Interviewer: The target is a cupin domain-containing protein from Actinomycetes, possibly just one domain of it. Its sequence: MTSEASPTREVLTVGDARVVIERPRGTEATAVQVVSGGERLIYFDTADDRIQPANYDKPDGAPLRVLDSEAAKVDVSKRSVHDMGFWHRSADHSEVIICVKGALRWETELGVHTLLPGQVLCIPRGVAHRSALCEQSGEENVLIEVKVKDDLTYVGPEEDAQA

The starting design is a 90-residue minibinder: MDFEKIKKMYEEIDEENFDADDLEEFLDELKKQVEKAEDPEEIDKVMSFLMLKFQEIKSYPKNQEEKEKFKELYNEAMEYFIPLKNEKAN

Computed backbone of the complex, before any changes:
């Protein structure tokens, strides 16, 4: 039978006795089998020779899509000493950019940041941007780009949201 | 701002004969129209139109040198529009 909108309470009849079982909210026992989204860990190394994005040697080349879903996509970009492509924006996705190696200057409608290894930049949906070489760029500049079909909100420490 | 003029200029582009001088002329007209804008939404409309149509225009050149010229001209126009949009938003 369907569960009630309020508490997790079961009433059973055992012979002539009425038994009431009450559980704390959120502990209602359901025979729900957890359905796994996969049967193996997915692992890749951005340094793998098989990860060869087109944007390494072509300014208008595409990053390499390595993980994909309707809600989120994970791309790898490798940029060389060539200039970045053109100003663009996504109407549908926020973009989280993680610098793995090298550096690029990110120019956006909302400001400019030079992104260094270990740093993360979130470009909101609809914000025009491009990347460019900078003094700290190497011969190979490696990024992981996570594209999310949603707007992201910063919930980390508040000391310096934007410096 | 005369957005219909911008649309007509784009519709008259002959892909096979469209070179960097033609692109620069087109972008100069966009800059003139953007200078007439009264609010940031008008500038954003031109930016959106250009970003969308450049997806096609960027492939018109057949050699890499001219593709780079197209990219440079396009980026320079966007870098002109963005500060103007931000100024009118304040």

Where does it sit?

Designer: Its third and fourth helices lie against the target's loop from Met84 to Arg89, with target Glu109 and Arg130 nearby. Every structure and binding outcome here is predicted by computation, not measured.

Interviewer: Binder Asn75 packs against target Phe86 and Trp87 and hydrogen-bonds to the backbone of Gly85 and Trp87. Is Asn75→Met bad news for binding?

Designer: Yes, predicted binding suffers. Methionine keeps the packing and reaches target Arg130, but the backbone bonds go, as does binder Glu79's hydrogen bond to Trp87. The loop probably needs a polar partner here.

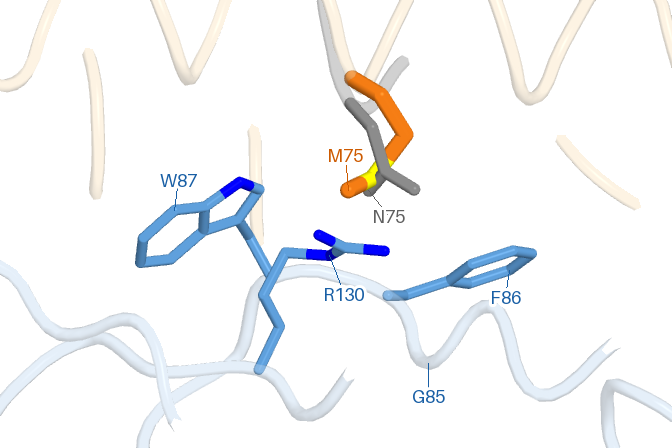
Asn75→Met beside target Gly85, Phe86, Trp87 and Arg130, with the old side chain gray, the new one orange and target residues blue. In every panel, a dashed line is a polar contact in that particular model; only those that persist from model to model count as bonds in the text.

Interviewer: Binder Phe54 rests on target Phe86. Would Phe54→Tyr help or hurt?

Designer: Neither, really, in the prediction. Tyrosine keeps that contact, and its hydroxyl apparently adds little.

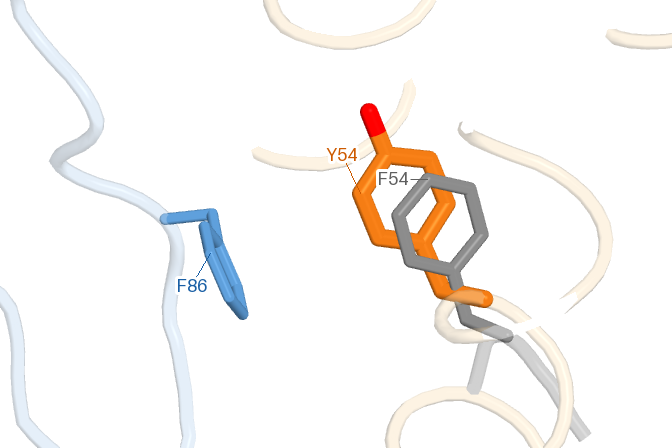
Phe54→Tyr beside target Phe86.

Interviewer: Binder Lys85 forms a salt bridge with target Glu109 but lies near the like-charged Arg89. Does Lys85→Ala leave affinity intact?

Designer: No, predicted affinity drops sharply, and the model cannot place the binder reliably. The salt bridge likely outweighs any repulsion.

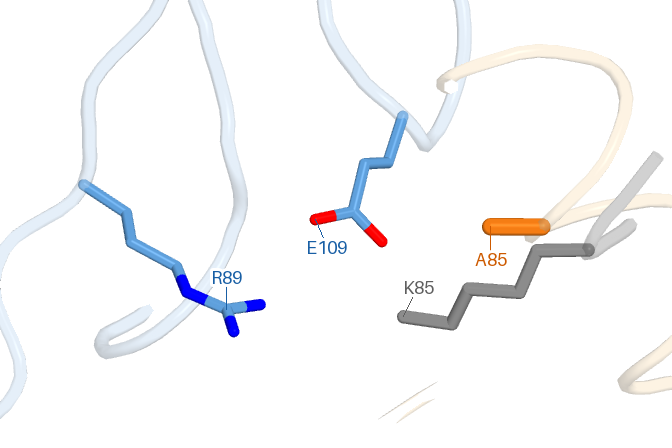
Lys85→Ala overlaid on the earlier pose, with target Arg89 and Glu109.

Interviewer: Binder Glu68 just grazes target Pro59. Suppose Glu68→Arg were present. Would this be a poorer binder?

Designer: No, it is predicted to be about as good. Arginine hydrogen-bonds to the backbone of target His82, perhaps gaining little because water serves that role equally well.

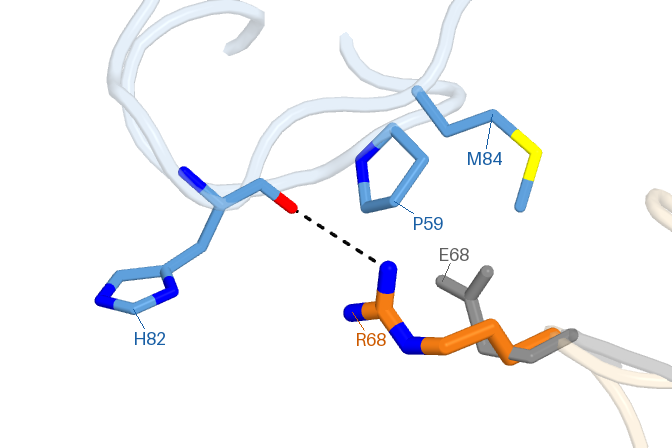
Glu68→Arg with target Pro59, His82 and Met84.

Interviewer: Binder Lys71 hydrogen-bonds to target Met84's backbone and lies against Gly85 and Phe86. Is binding preserved with Lys71→Arg?

Designer: Yes, essentially preserved in the model. Arginine gives up the hydrogen bond and packs against target Pro59 and Phe86, so that bond seems dispensable.

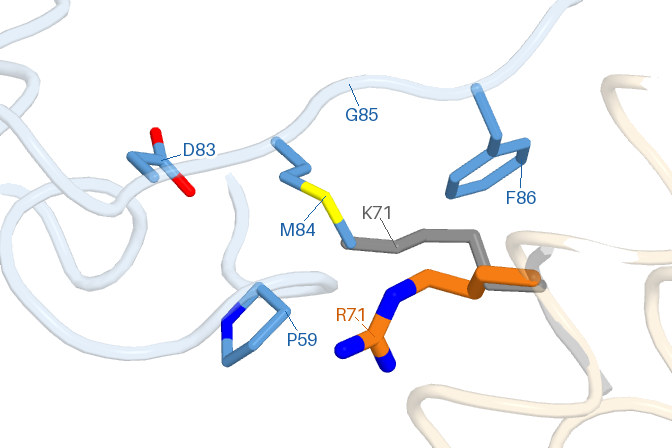
Lys71→Arg with target Pro59, Met84, Gly85 and Phe86.

Interviewer: Binder Ile82 nestles against target Trp87 and Glu109. Would you expect Ile82→Met to bind less well than the running best?

Designer: Yes, much weaker binding is expected. Methionine touches only Trp87, while binder Lys71 and Asn86 lose their hydrogen bonds to the target backbone. Isoleucine's compact, branched shape may seat the helix better than a flexible chain.

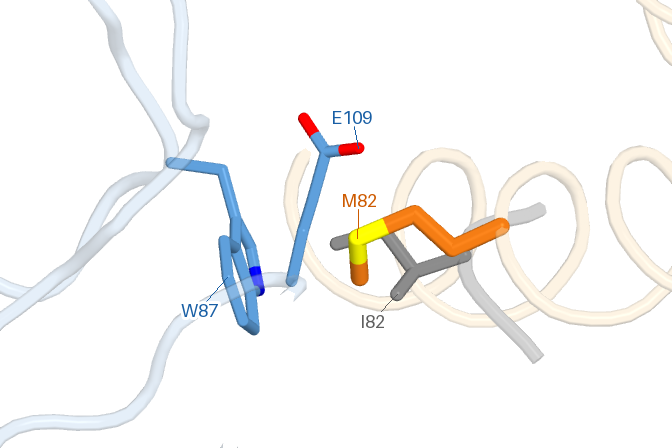
Ile82→Met with target Trp87 and Glu109.

Interviewer: Binder Asp44 pairs with target Arg89, Asn75 holds the loop backbone, and Asn86 bonds to target Glu109's backbone. Is Asp44→Glu/Asn75→Glu/Asn86→Gln bad news?

Designer: Yes, predicted binding suffers badly, with no dependable pose. Longer side chains may misplace these polar contacts, but no single mutation can be blamed.

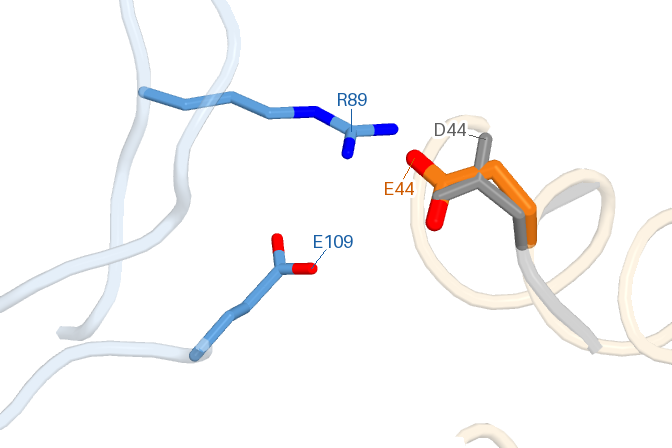
Asp44→Glu overlaid on the earlier pose, with target Arg89 and Glu109.

Interviewer: Back to binder Lys71, which contacts target Met84, Gly85 and Phe86. Would Lys71→Ile help or hurt?

Designer: Help, the model says, and this mutant becomes the running best. Isoleucine packs against target Pro59 and Met84. Elsewhere, binder Met51 reaches target Ala128, binder Gln64 meets Pro59, and binder Lys67 forms a salt bridge with Asp60. This nonpolar patch probably suits a compact hydrocarbon better than charged lysine or arginine.

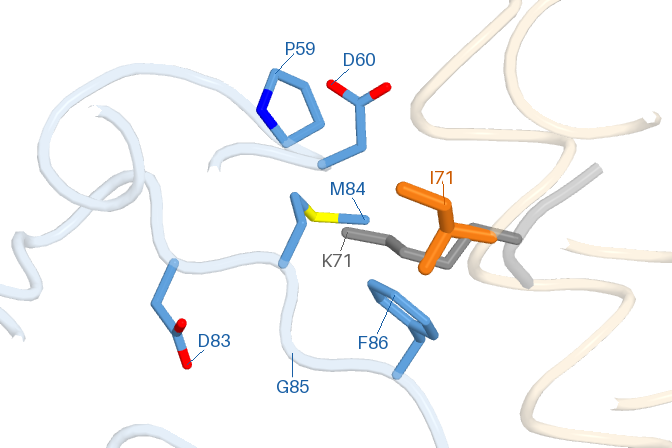
Lys71→Ile with target Pro59, Asp60, Met84 and Phe86.

Interviewer: Binder Tyr74 packs against target Phe86 and Trp87 and hydrogen-bonds to Trp87's backbone. With Ile71 in place, does Tyr74→Arg leave affinity intact?

Designer: No, computed affinity falls steeply, and the binder's placement becomes uncertain. Arginine presumably cannot reproduce a ring that fits against aromatics while presenting a hydroxyl to the backbone.

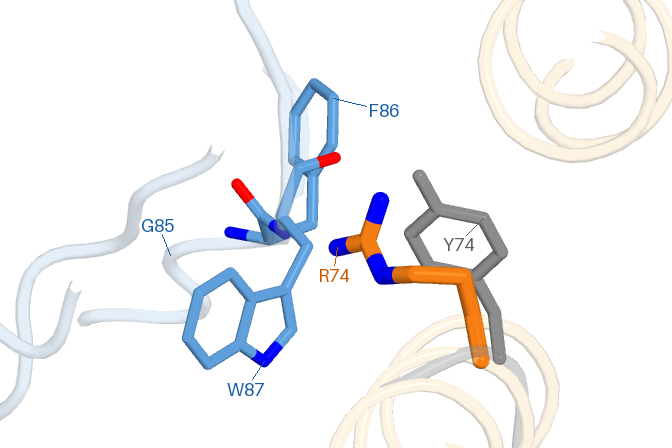
Tyr74→Arg overlaid on the earlier pose, with target Gly85, Phe86 and Trp87.

Interviewer: Binder Lys58 leans on target Phe86, Ile71 on Pro59 and Met84, and Asn75 bonds to the loop. Would Lys58→Gln/Ile71→Arg/Asn75→Leu make a poorer binder?

Designer: Yes, a far poorer one by prediction, without a trustworthy pose. Arginine undoes the isoleucine packing and leucine's side chain cannot hydrogen-bond. Either could contribute, as could the glutamine.

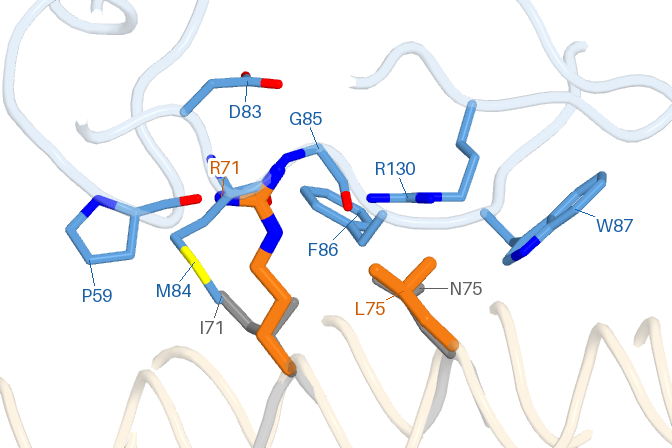
Ile71→Arg/Asn75→Leu overlaid on the earlier pose, with target Pro59, Met84, Phe86 and Trp87.

Interviewer: Binder Ser48 hydrogen-bonds to target Arg89. In the running best, Phe54 has no consistent contact and Asn86 only brushes target Glu109. Is binding preserved with Ser48→Ala/Phe54→Arg/Asn86→Thr?

Designer: No, it is predicted to be greatly reduced, and no convincing complex emerges. Alanine removes the hydroxyl, and arginine might disturb the binder's own packing, but the effects cannot be separated.

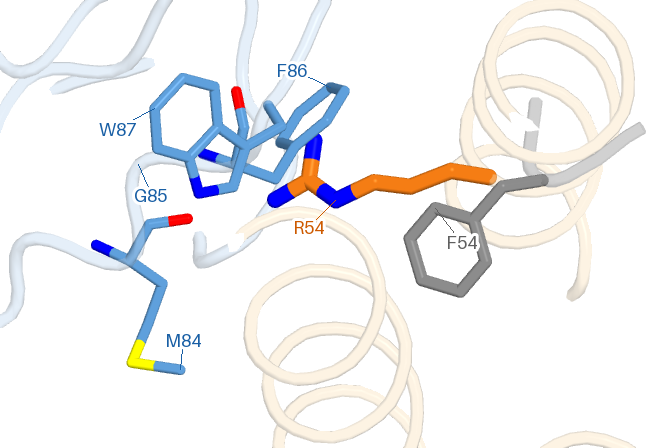
Phe54→Arg overlaid on the earlier pose, with target Met84, Phe86 and Trp87.

Interviewer: Binder Lys67 lies against target Asp60 and forms a salt bridge with it. Would you expect Lys67→Asn to bind less well?

Designer: No, comparable binding is expected, and the running best stays. Asparagine only skims target Pro59 and Asp60, and binder Met51 loses target Ala128. That salt bridge appears to be optional.

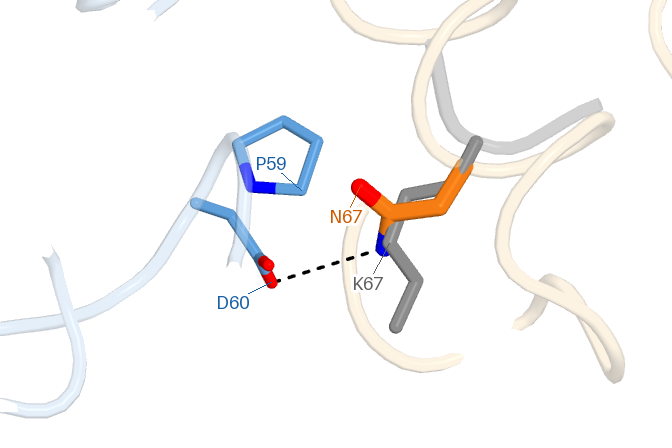
Lys67→Asn with target Pro59 and Asp60.

Interviewer: Binder Lys53 has no lasting target contact, Gln55 grazes target Phe86, and Lys67 pairs with Asp60. Is Lys53→Arg/Gln55→Glu/Lys67→Phe bad news?

Designer: No, good news: predicted binding rises, and all three carry into the running best. Arg53 and Glu55 leave their contacts unchanged. Phe67 packs against target Pro59 and Asp60, and binder Ile71 gains Phe86, though Gln64 slips off Pro59. A ring against proline is a plausible explanation, but no mutant isolates it.

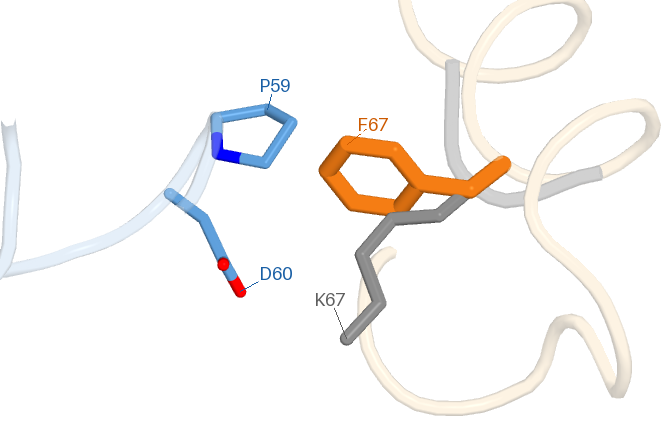
Lys67→Phe with target Pro59 and Asp60.

Interviewer: Now binder Gln64 is just within reach of target Pro59, Ile71 packs against Met84 and Phe86, and Asn75 still bonds to the loop. Would Gln64→Phe/Ile71→Thr/Asn75→Ala help or hurt?

Designer: Hurt, severely, according to the model, which finds no reliable arrangement. Threonine offers less nonpolar surface and alanine lacks the amide. Those losses may matter, while phenylalanine's own effect is unknown.

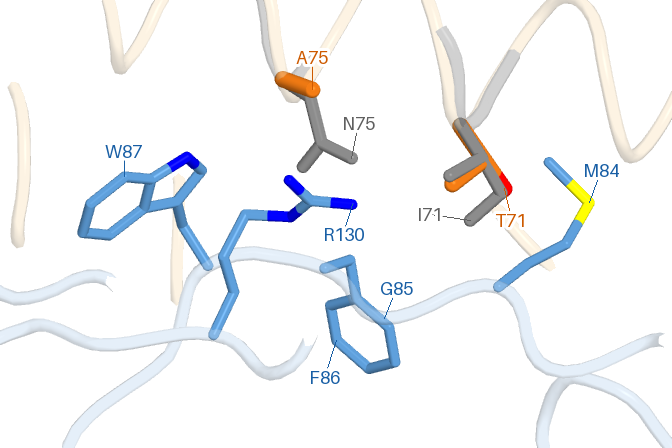
Ile71→Thr/Asn75→Ala overlaid on the earlier pose, with target Met84, Gly85, Phe86 and Trp87.

Interviewer: Binder Tyr74 and Ile82 both press on target Trp87, and Asn86 brushes Glu109. Does Tyr74→Leu/Ile82→Gln/Asn86→Tyr leave affinity intact?

Designer: No, predicted affinity plunges and the pose is unresolved. That fits the earlier single mutations at binder positions 74 and 82, though each mutation's share here is unclear.

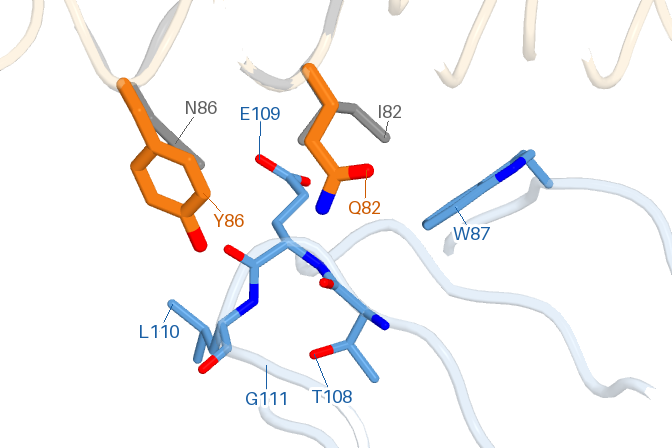
Ile82→Gln/Asn86→Tyr overlaid on the earlier pose, with target Trp87, Glu109 and Leu110.

Interviewer: Which design comes out best overall?

Designer: The one carrying Lys53→Arg/Gln55→Glu/Lys67→Phe/Lys71→Ile. It is predicted to bind far better than the start, with a confidently modelled interface. Its sequence: MDFEKIKKMYEEIDEENFDADDLEEFLDELKKQVEKAEDPEEIDKVMSFLMLRFEEIKSYPKNQEEFEKFIELYNEAMEYFIPLKNEKAN

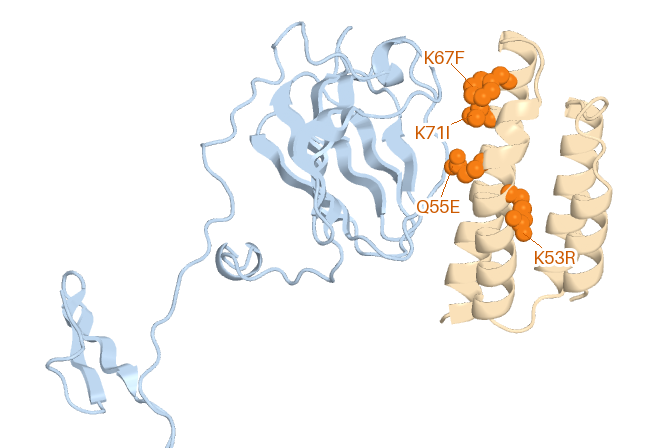
The final complex, with the target pale blue, the binder pale orange and side chains that differ from the start as orange spheres.

Interviewer: So what does this target want from a binder?

Designer: The predictions favor a close fit around target Phe86 and Trp87. On the binder, that means Tyr74 for its ring and hydroxyl, Asn75 for an amide that bonds to the loop backbone, and branched Ile82. Lys85 supplies a positive partner for target Glu109.

They also favor a compact nonpolar residue at binder position 71, against target Met84 and Phe86. An aromatic at 67 may help, though it arrives with other mutations.

Binder Asp44 and Ser48 engage target Arg89, Met51 packs beside it, Met78 covers Trp87, and Glu79 pairs with Arg130, but none is tested alone. Binder position 54 tolerates tyrosine, and 68 tolerates arginine.

The predictions argue against removing the charge at 85, putting arginine at 74, or using methionine at 75 or 82. Every mutant that replaces Tyr74, Asn75, Ile82 or Lys85 is predicted to bind less well.